Designing a minibinder against HutX

The target is the heme utilization cytosolic carrier protein HutX from Gammaproteobacteria: MNSELTLSDRIGELLASQPMIRPVEIAKQLGVSEWVVVSQFSADEFTALPGRMAQSILESISDWGKVTTIIEVKGFVFEFKDAFPKGKLGFGYYNLQGSGGGLEGHLKLDAVTDIALLSRPLRGKETHAIIFYAEDGTCIFKIYLGRDEEGRILPHQIAAFHALKEGKNVV

The starting binder has 71 residues: SMSLKQWIAAWEAKLKKLQAKLKAAEAAGGGNEKEIELLKMSILITKLIIKYMHEVLPKMEASGISGDANQ

Predicted complex (target, then binder):
Amino acid sequence: MNSELTLSDRIGELLASQPMIRPVEIAKQLGVSEWVVVSQFSADEFTALPGRMAQSILESISDWGKVTTIIEVKGFVFEFKDAFPKGKLGFGYYNLQGSGGGLEGHLKLDAVTDIALLSRPLRGKETHAIIFYAEDGTCIFKIYLGRDEEGRILPHQIAAFHALKEGKNVV
Amino acid sequence: SMSLKQWIAAWEAKLKKLQAKLKAAEAAGGGNEKEIELLKMSILITKLIIKYMHEVLPKMEASGISGDANQ
């Protein structure tokens, strides 16, 4: 009987019993939003940024080189392994202007209320992600730092990721 | 693939372009306060990226220095 367990304790128990469990699955099992789940991770693993930084962050990422952009909708997972495209404001959207058939789209950046910088090992591999959350605490999409051909995270992108962490006090 | 020094040079060039855009936006007068805010945020992020890239560079050069130990 676990009547006194905190949310953090319940997350820890799930991670111990299911080491490969994802934050979205933890959120579903515990009946909370994904934002609430990642917010319980330690300061070494999780940094919060305000959603109003979304445009400046995406403009910066477009110059980081190759990244992995992930969109998950109802279990459908789309992965785009390219430089994040440049964008241009218009008609209430940040309009991605991919070239050569890359990632294109229209981003309603005003829908982003919170951004997570998440650093957690995944299957024993160092992993860093920038995750964009809606007002209801659900994930809109994610950008993972890129890797070289040996599977190591690109050092210039690690430097840029740390810069975002320090930049949380911009506002 | 680019070296870390080449990345630093590219980010310094980006910083210069952003600073010129901010100067132009400030000279244009009112009605562009959101653009100025976004430019200031982008400049801060870019300066921090350059800072962290410089912190990584000496570690890579120190590794190369130990490779020349035949002297």

The site is largely helical. One target stretch presents Met53, Gln55, Ser56, Asp63 and Trp64; another runs from His156 past several alanines to Glu166, Val170 and Val171. The binder's first helix meets Asp63, Trp64 and His156, while its second lies across both stretches.

All structures and binding outcomes here are model predictions, not experimental measurements. Each variant mutates the baseline, the best binder so far, and is compared with it.

1. The mutations p.Leu4Asn, p.Met41Gly and p.Ile49Leu replace residues that pack, respectively, against target His156; Met53, Ser56 and Val171; and Ala160 and Ala163. The variant ranks far lower and is dropped. The model cannot place it reliably. Losing hydrophobic bulk and putting glycine in a helix may both hurt, but their effects cannot be separated.

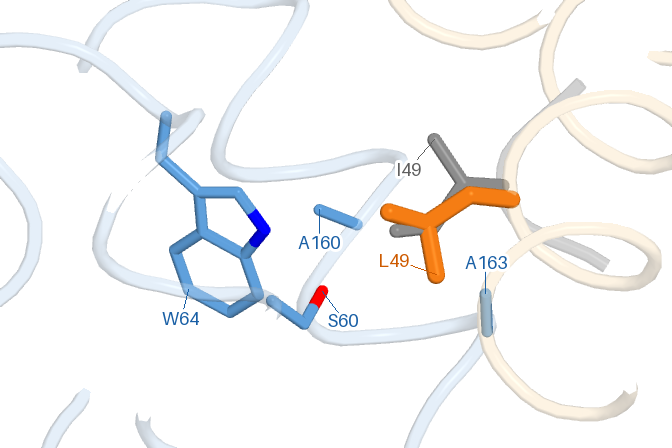
The p.Ile49Leu site near target Ser60, Trp64, Ala160 and Ala163, with the old side chain gray, the new one orange and target residues blue. Here and below, any dashes link polar atoms that lie close in one sampled model; the discussion ignores those that don't recur across predictions.

2. Next come p.Trp11His, p.Met41Gln and p.Tyr52Thr. Trp11 rests on target Asp63 and Trp64, Met41 on the Met53 patch, and Tyr52 on Ala159, His162, Ala163 and Glu166, hydrogen-bonding to the last. Predicted binding is reduced. Gln41 and Thr52 hydrogen-bond to target Ser56 and the Ala159 backbone, but all three positions lose packing, and binder Lys51 loses its salt bridge to Glu166. The new bonds probably cannot repay those losses.

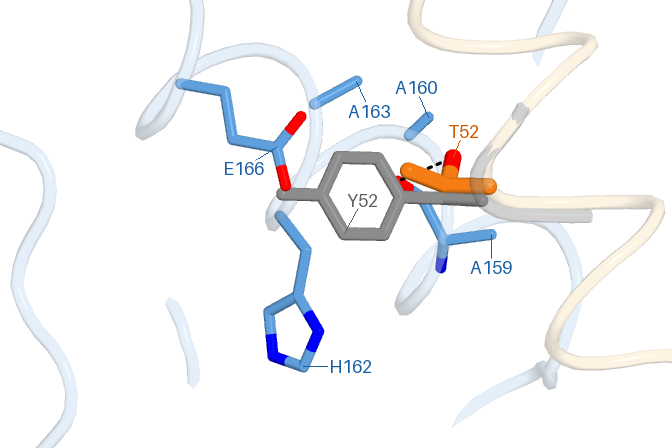
A view of p.Tyr52Thr with target Ala159, His162, Ala163 and Glu166.

3. This variant combines p.Met41Leu, p.Leu48His and p.Tyr52Phe. Leu48 covers target Ala163 and Glu166, between the patches held by Met41 and Tyr52. The combination falls far behind in the prediction, with no dependable docking arrangement. Polar histidine may suit the alanine surface poorly, though any of the three could be responsible.

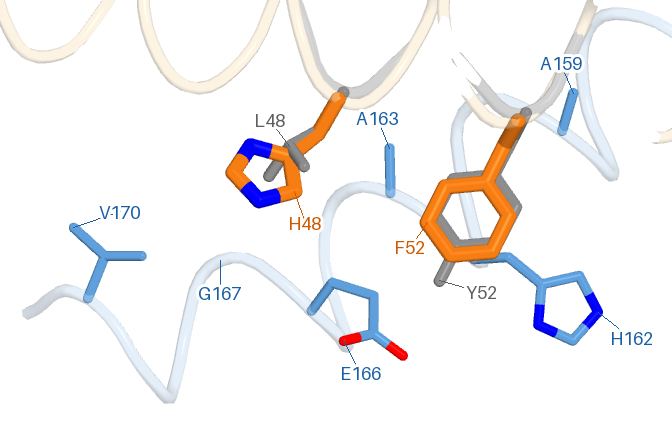
Binder mutations p.Tyr52Phe and p.Leu48His beside target Ala159, His162, Ala163, Glu166 and Val170.

4. A single mutation, p.Ile45Asn, replaces a side chain lying against target Ser56 and Leu164. It underperforms in silico. Asn45 only grazes Ser60 and Leu164, and neighboring binder Met41 loses target Met53 and Ser56. A hydrophobic residue here seems both to cover the target and to support its neighbor.

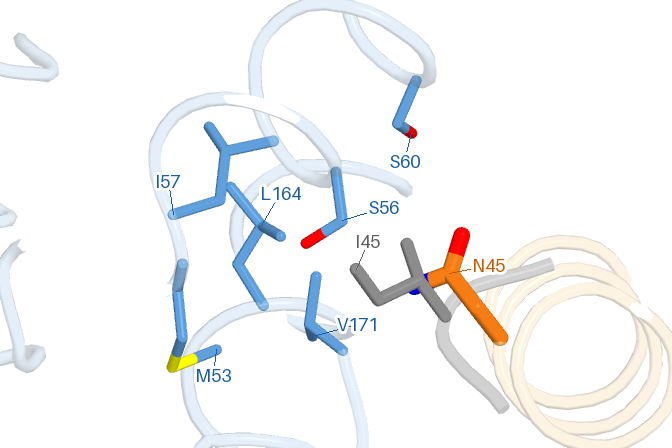
Position 45 in p.Ile45Asn, with target Met53, Ser56, Ser60 and Leu164.

5. Consider p.Trp7Tyr, p.Leu38Ile and p.Ser42Ala. Trp7 packs against target Trp64 and His156 and hydrogen-bonds to the histidine; Leu38 touches Gln55; Ser42 skims Ser56 and Glu59. The variant ranks worse. Tyr7 keeps only the His156 packing, Ile38 keeps Gln55 and adds a backbone hydrogen bond to Ser56, and Ala42 remains marginal. No one mutation can be blamed.

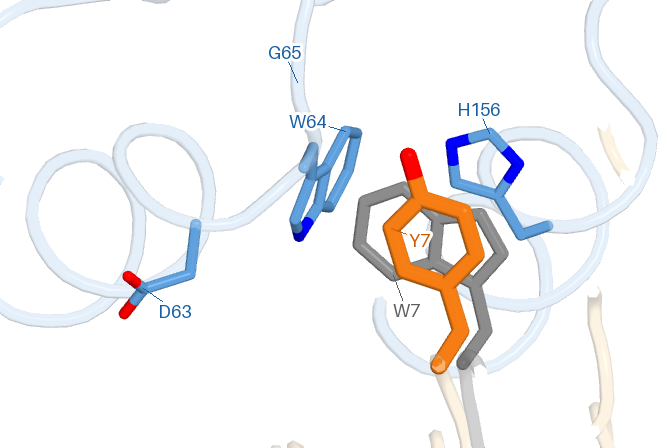
The p.Trp7Tyr mutation next to target Asp63, Trp64 and His156.

6. Here p.Leu44Gln, p.Ile45Asn and p.Tyr52Phe alter the contacts with target Val170, with Ser56 and Leu164, and with the Ala159 to Glu166 patch. Predicted binding is greatly reduced. Gln44 still reaches Val170, and Asn45 trades packing for a hydrogen bond to Ser60. Phe52 packs as before, but Glu166 loses both the tyrosine hydrogen bond and the Lys51 salt bridge. Asn45, unfavorable alone, probably contributes.

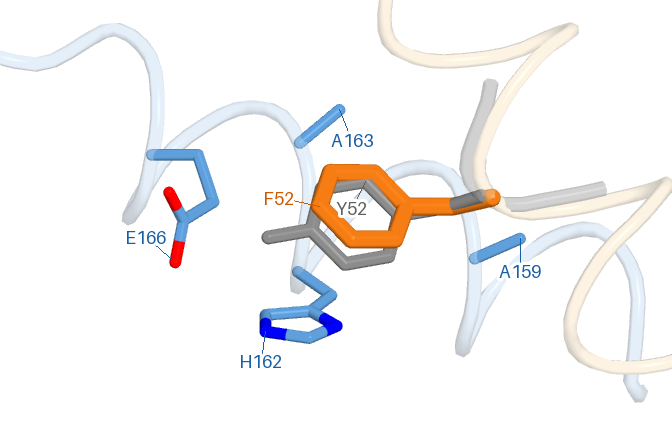
The p.Tyr52Phe mutation facing target Ala159, His162, Ala163 and Glu166.

7. The mutation p.Leu38Val shortens the residue that touches target Gln55. It outperforms the starting design in silico and becomes the baseline. Val38 retains Gln55 and adds a backbone hydrogen bond to Ser56. Binder Glu37 forms a salt bridge with target Arg52, while Ser42 and Lys14 hydrogen-bond to Ser56 and the Glu59 backbone. The smaller side chain may let the helix settle closer.

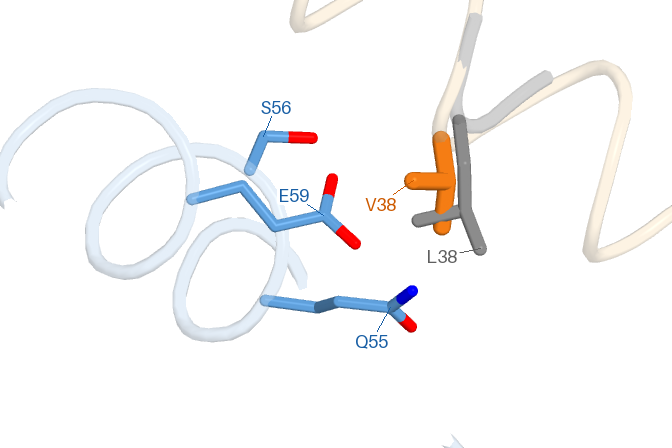
Binder p.Leu38Val with target Gln55, Ser56 and Glu59.

8. With p.Met53Asn, the binder exchanges a methionine that leans on target His156. The variant ranks higher, so Asn53 is carried forward. It scarcely reaches His156 and Ala159, and Lys14 loses its Glu59 bond, but binder Ile45 now packs against target Met53 and Ile57. The benefit may be indirect, through a small adjustment of the helix.

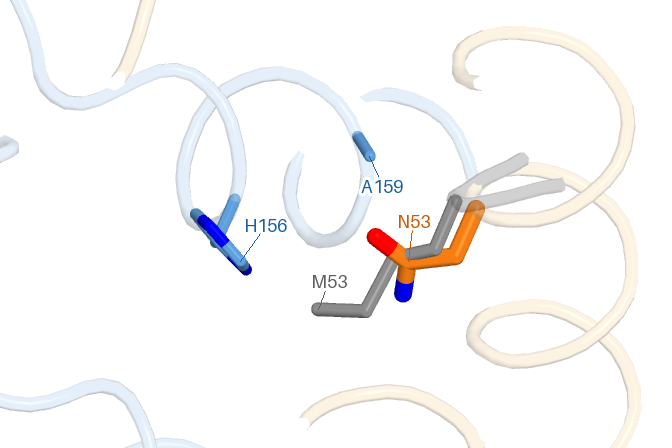
Binder p.Met53Asn near target His156 and Ala159.

9. This variant carries p.Trp7Tyr, p.Trp11Phe and p.Pro58Ala. Trp7 contacts target Trp64 and His156, Trp11 contacts Asp63 and Trp64, and Pro58 has no lasting partner. The trio comes out ahead in the prediction and joins the baseline. Tyr7 keeps only His156 packing, Phe11 keeps both partners, and Ala58 stays off the target. Lys14 regains Glu59 and Asn53 packs against His156, although Ile45's new contacts and the Lys51 salt bridge disappear. Smaller rings might fit better, or removing proline might steady the helix; neither is tested alone.

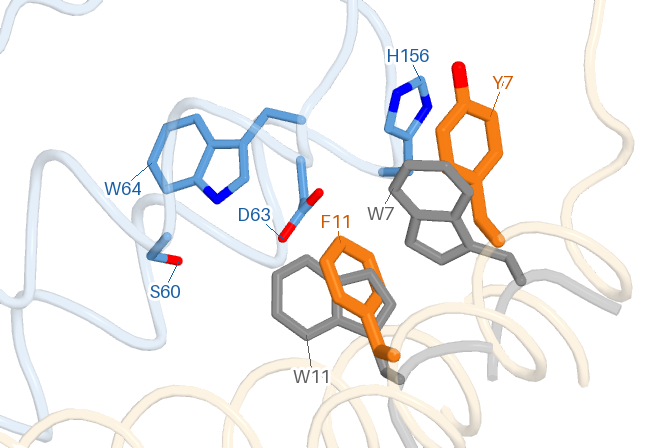
The p.Trp7Tyr and p.Trp11Phe pair with target Ser60, Asp63, Trp64 and His156.

10. The mutation p.Tyr7Ser removes the ring lying against target His156. Predicted binding is reduced. Ser7 still touches His156, and binder Met2 and Leu4 pick up contacts with His156 and Pro155. These apparently cannot replace the broad surface of an aromatic ring.

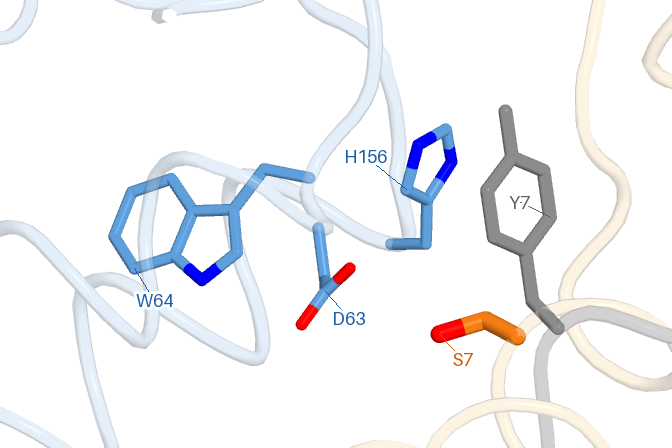
Position 7 in p.Tyr7Ser, with target Asp63, Trp64 and His156.

11. The reversion p.Val38Leu replaces the valine that packs against target Gln55 and makes a backbone hydrogen bond to Ser56. It ranks lower. Leu38 keeps the bond but loses Gln55. Valine is thus preferred over leucine in two backgrounds, probably because it fits the space better.

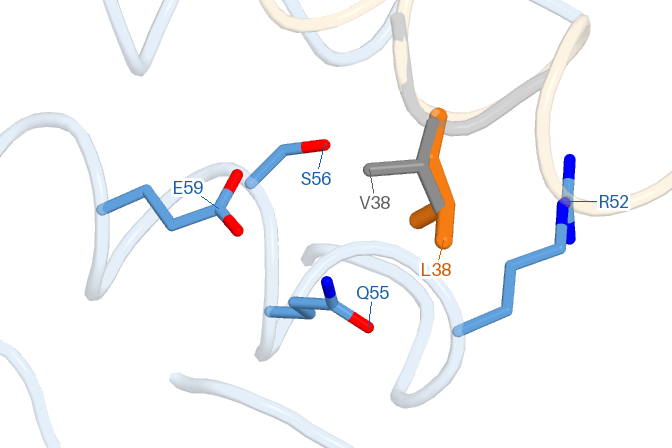
Binder p.Val38Leu among target Arg52, Gln55, Ser56 and Glu59.

12. In p.Lys14Asp, the outgoing lysine packs and forms a salt bridge with target Asp63 and hydrogen-bonds to the Glu59 backbone. The variant underperforms by a wide margin in silico. Asp14 holds no stable contact, the binder shifts, and the Glu37 salt bridge and Ile45 packing against Ser56 are lost. A short, negative side chain is likely repelled by this acidic patch.

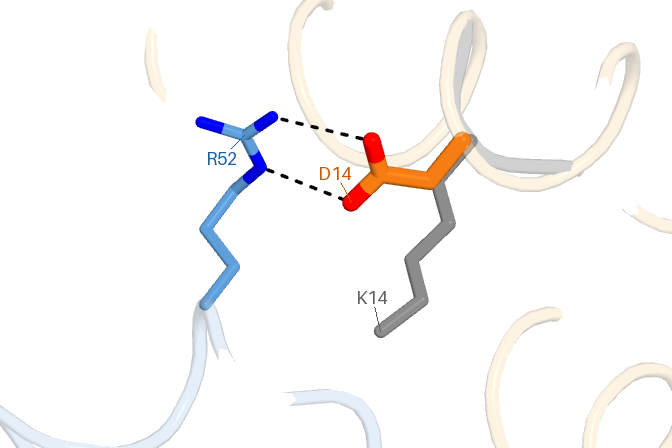
The p.Lys14Asp mutation and target Arg52, with the baseline binder superposed on the variant's pose.

13. Together, p.Tyr7Asn, p.Ser42Lys and p.Leu44Val change the residues that meet target His156, Ser56 and Val170, respectively. The result ranks far worse. The binder docks differently: Asn7 hydrogen-bonds to the backbone of target Phe46, while Lys42 and Val44 have no consistent partners. Disturbing several anchors at once may undo the original arrangement.

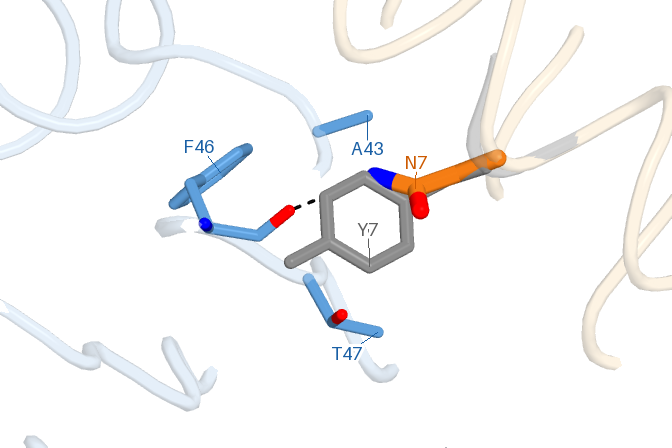
The p.Tyr7Asn mutation near target Ala43, Phe46 and Thr47, with the baseline binder superposed on the variant's pose.

14. Now take p.Tyr7Leu, p.Ser42Ala and p.Tyr52Trp. Tyr7 lies on target His156, Ser42 hydrogen-bonds to Ser56, and Tyr52 spans Ala159, His162, Ala163 and Glu166. This set comes out behind in the prediction. Leu7 retains His156, Trp52 swaps Glu166 packing for a hydrogen bond, and the Lys51 salt bridge returns, but Ala42 loses the Ser56 bond. The missing hydroxyl at 42 or ring at 7 could outweigh the gains, though tryptophan may also contribute to the decline.

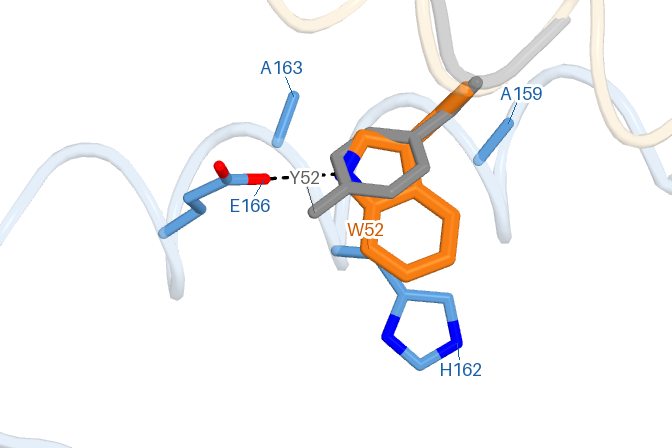
Binder p.Tyr52Trp against target Ala159, His162, Ala163 and Glu166.

15. The mutation p.Tyr52Met replaces the ring covering target Ala159, His162, Ala163 and Glu166. It ranks lower. Met52 loses His162 while keeping the others, and binder Ile49 gains target Trp64. A flexible chain probably covers this patch less well than a flat ring.

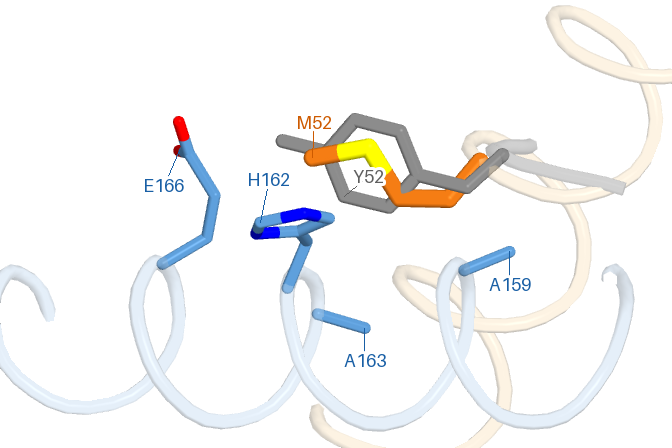
Binder p.Tyr52Met against target Ala159, His162, Ala163 and Glu166.

The best design is variant 9, carrying p.Trp7Tyr, p.Trp11Phe, p.Leu38Val, p.Met53Asn and p.Pro58Ala. It ranks far above the start, with a confidently predicted interface: SMSLKQYIAAFEAKLKKLQAKLKAAEAAGGGNEKEIEVLKMSILITKLIIKYNHEVLAKMEASGISGDANQ

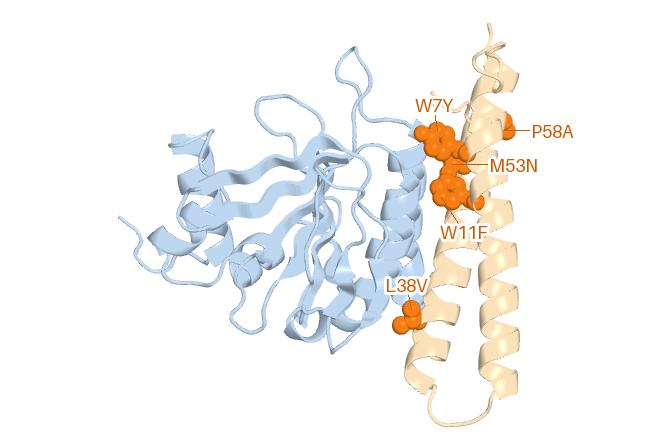
The final complex, with the target pale blue, the binder pale orange and side chains that differ from the start as orange spheres.

The predictions favor a hydrophobic face on the binder's second helix: Met41, Leu44, Ile45, Leu48 and Ile49 against target Met53, Ala160, Ala163, Leu164, Val170 and Val171, with Tyr52 reaching His162. Of these, only positions 45 and 52 are tested alone. Compact Val38 suits target Gln55, and small, polar Asn53 is preferred to methionine beside His156. On the first helix, the favored design sets aromatic Tyr7 and Phe11 against target His156 and Trp64.

The favored polar pairings are binder Lys14 with target Asp63, supported by a single mutation, and, on less direct evidence, Ser42 with Ser56, Glu37 with Arg52 and Lys34 with Asp110. The predictions argue against a negative charge at 14, leucine at 38, a small polar residue at 7 or 45, methionine at 52, and trading broad packing for isolated hydrogen bonds.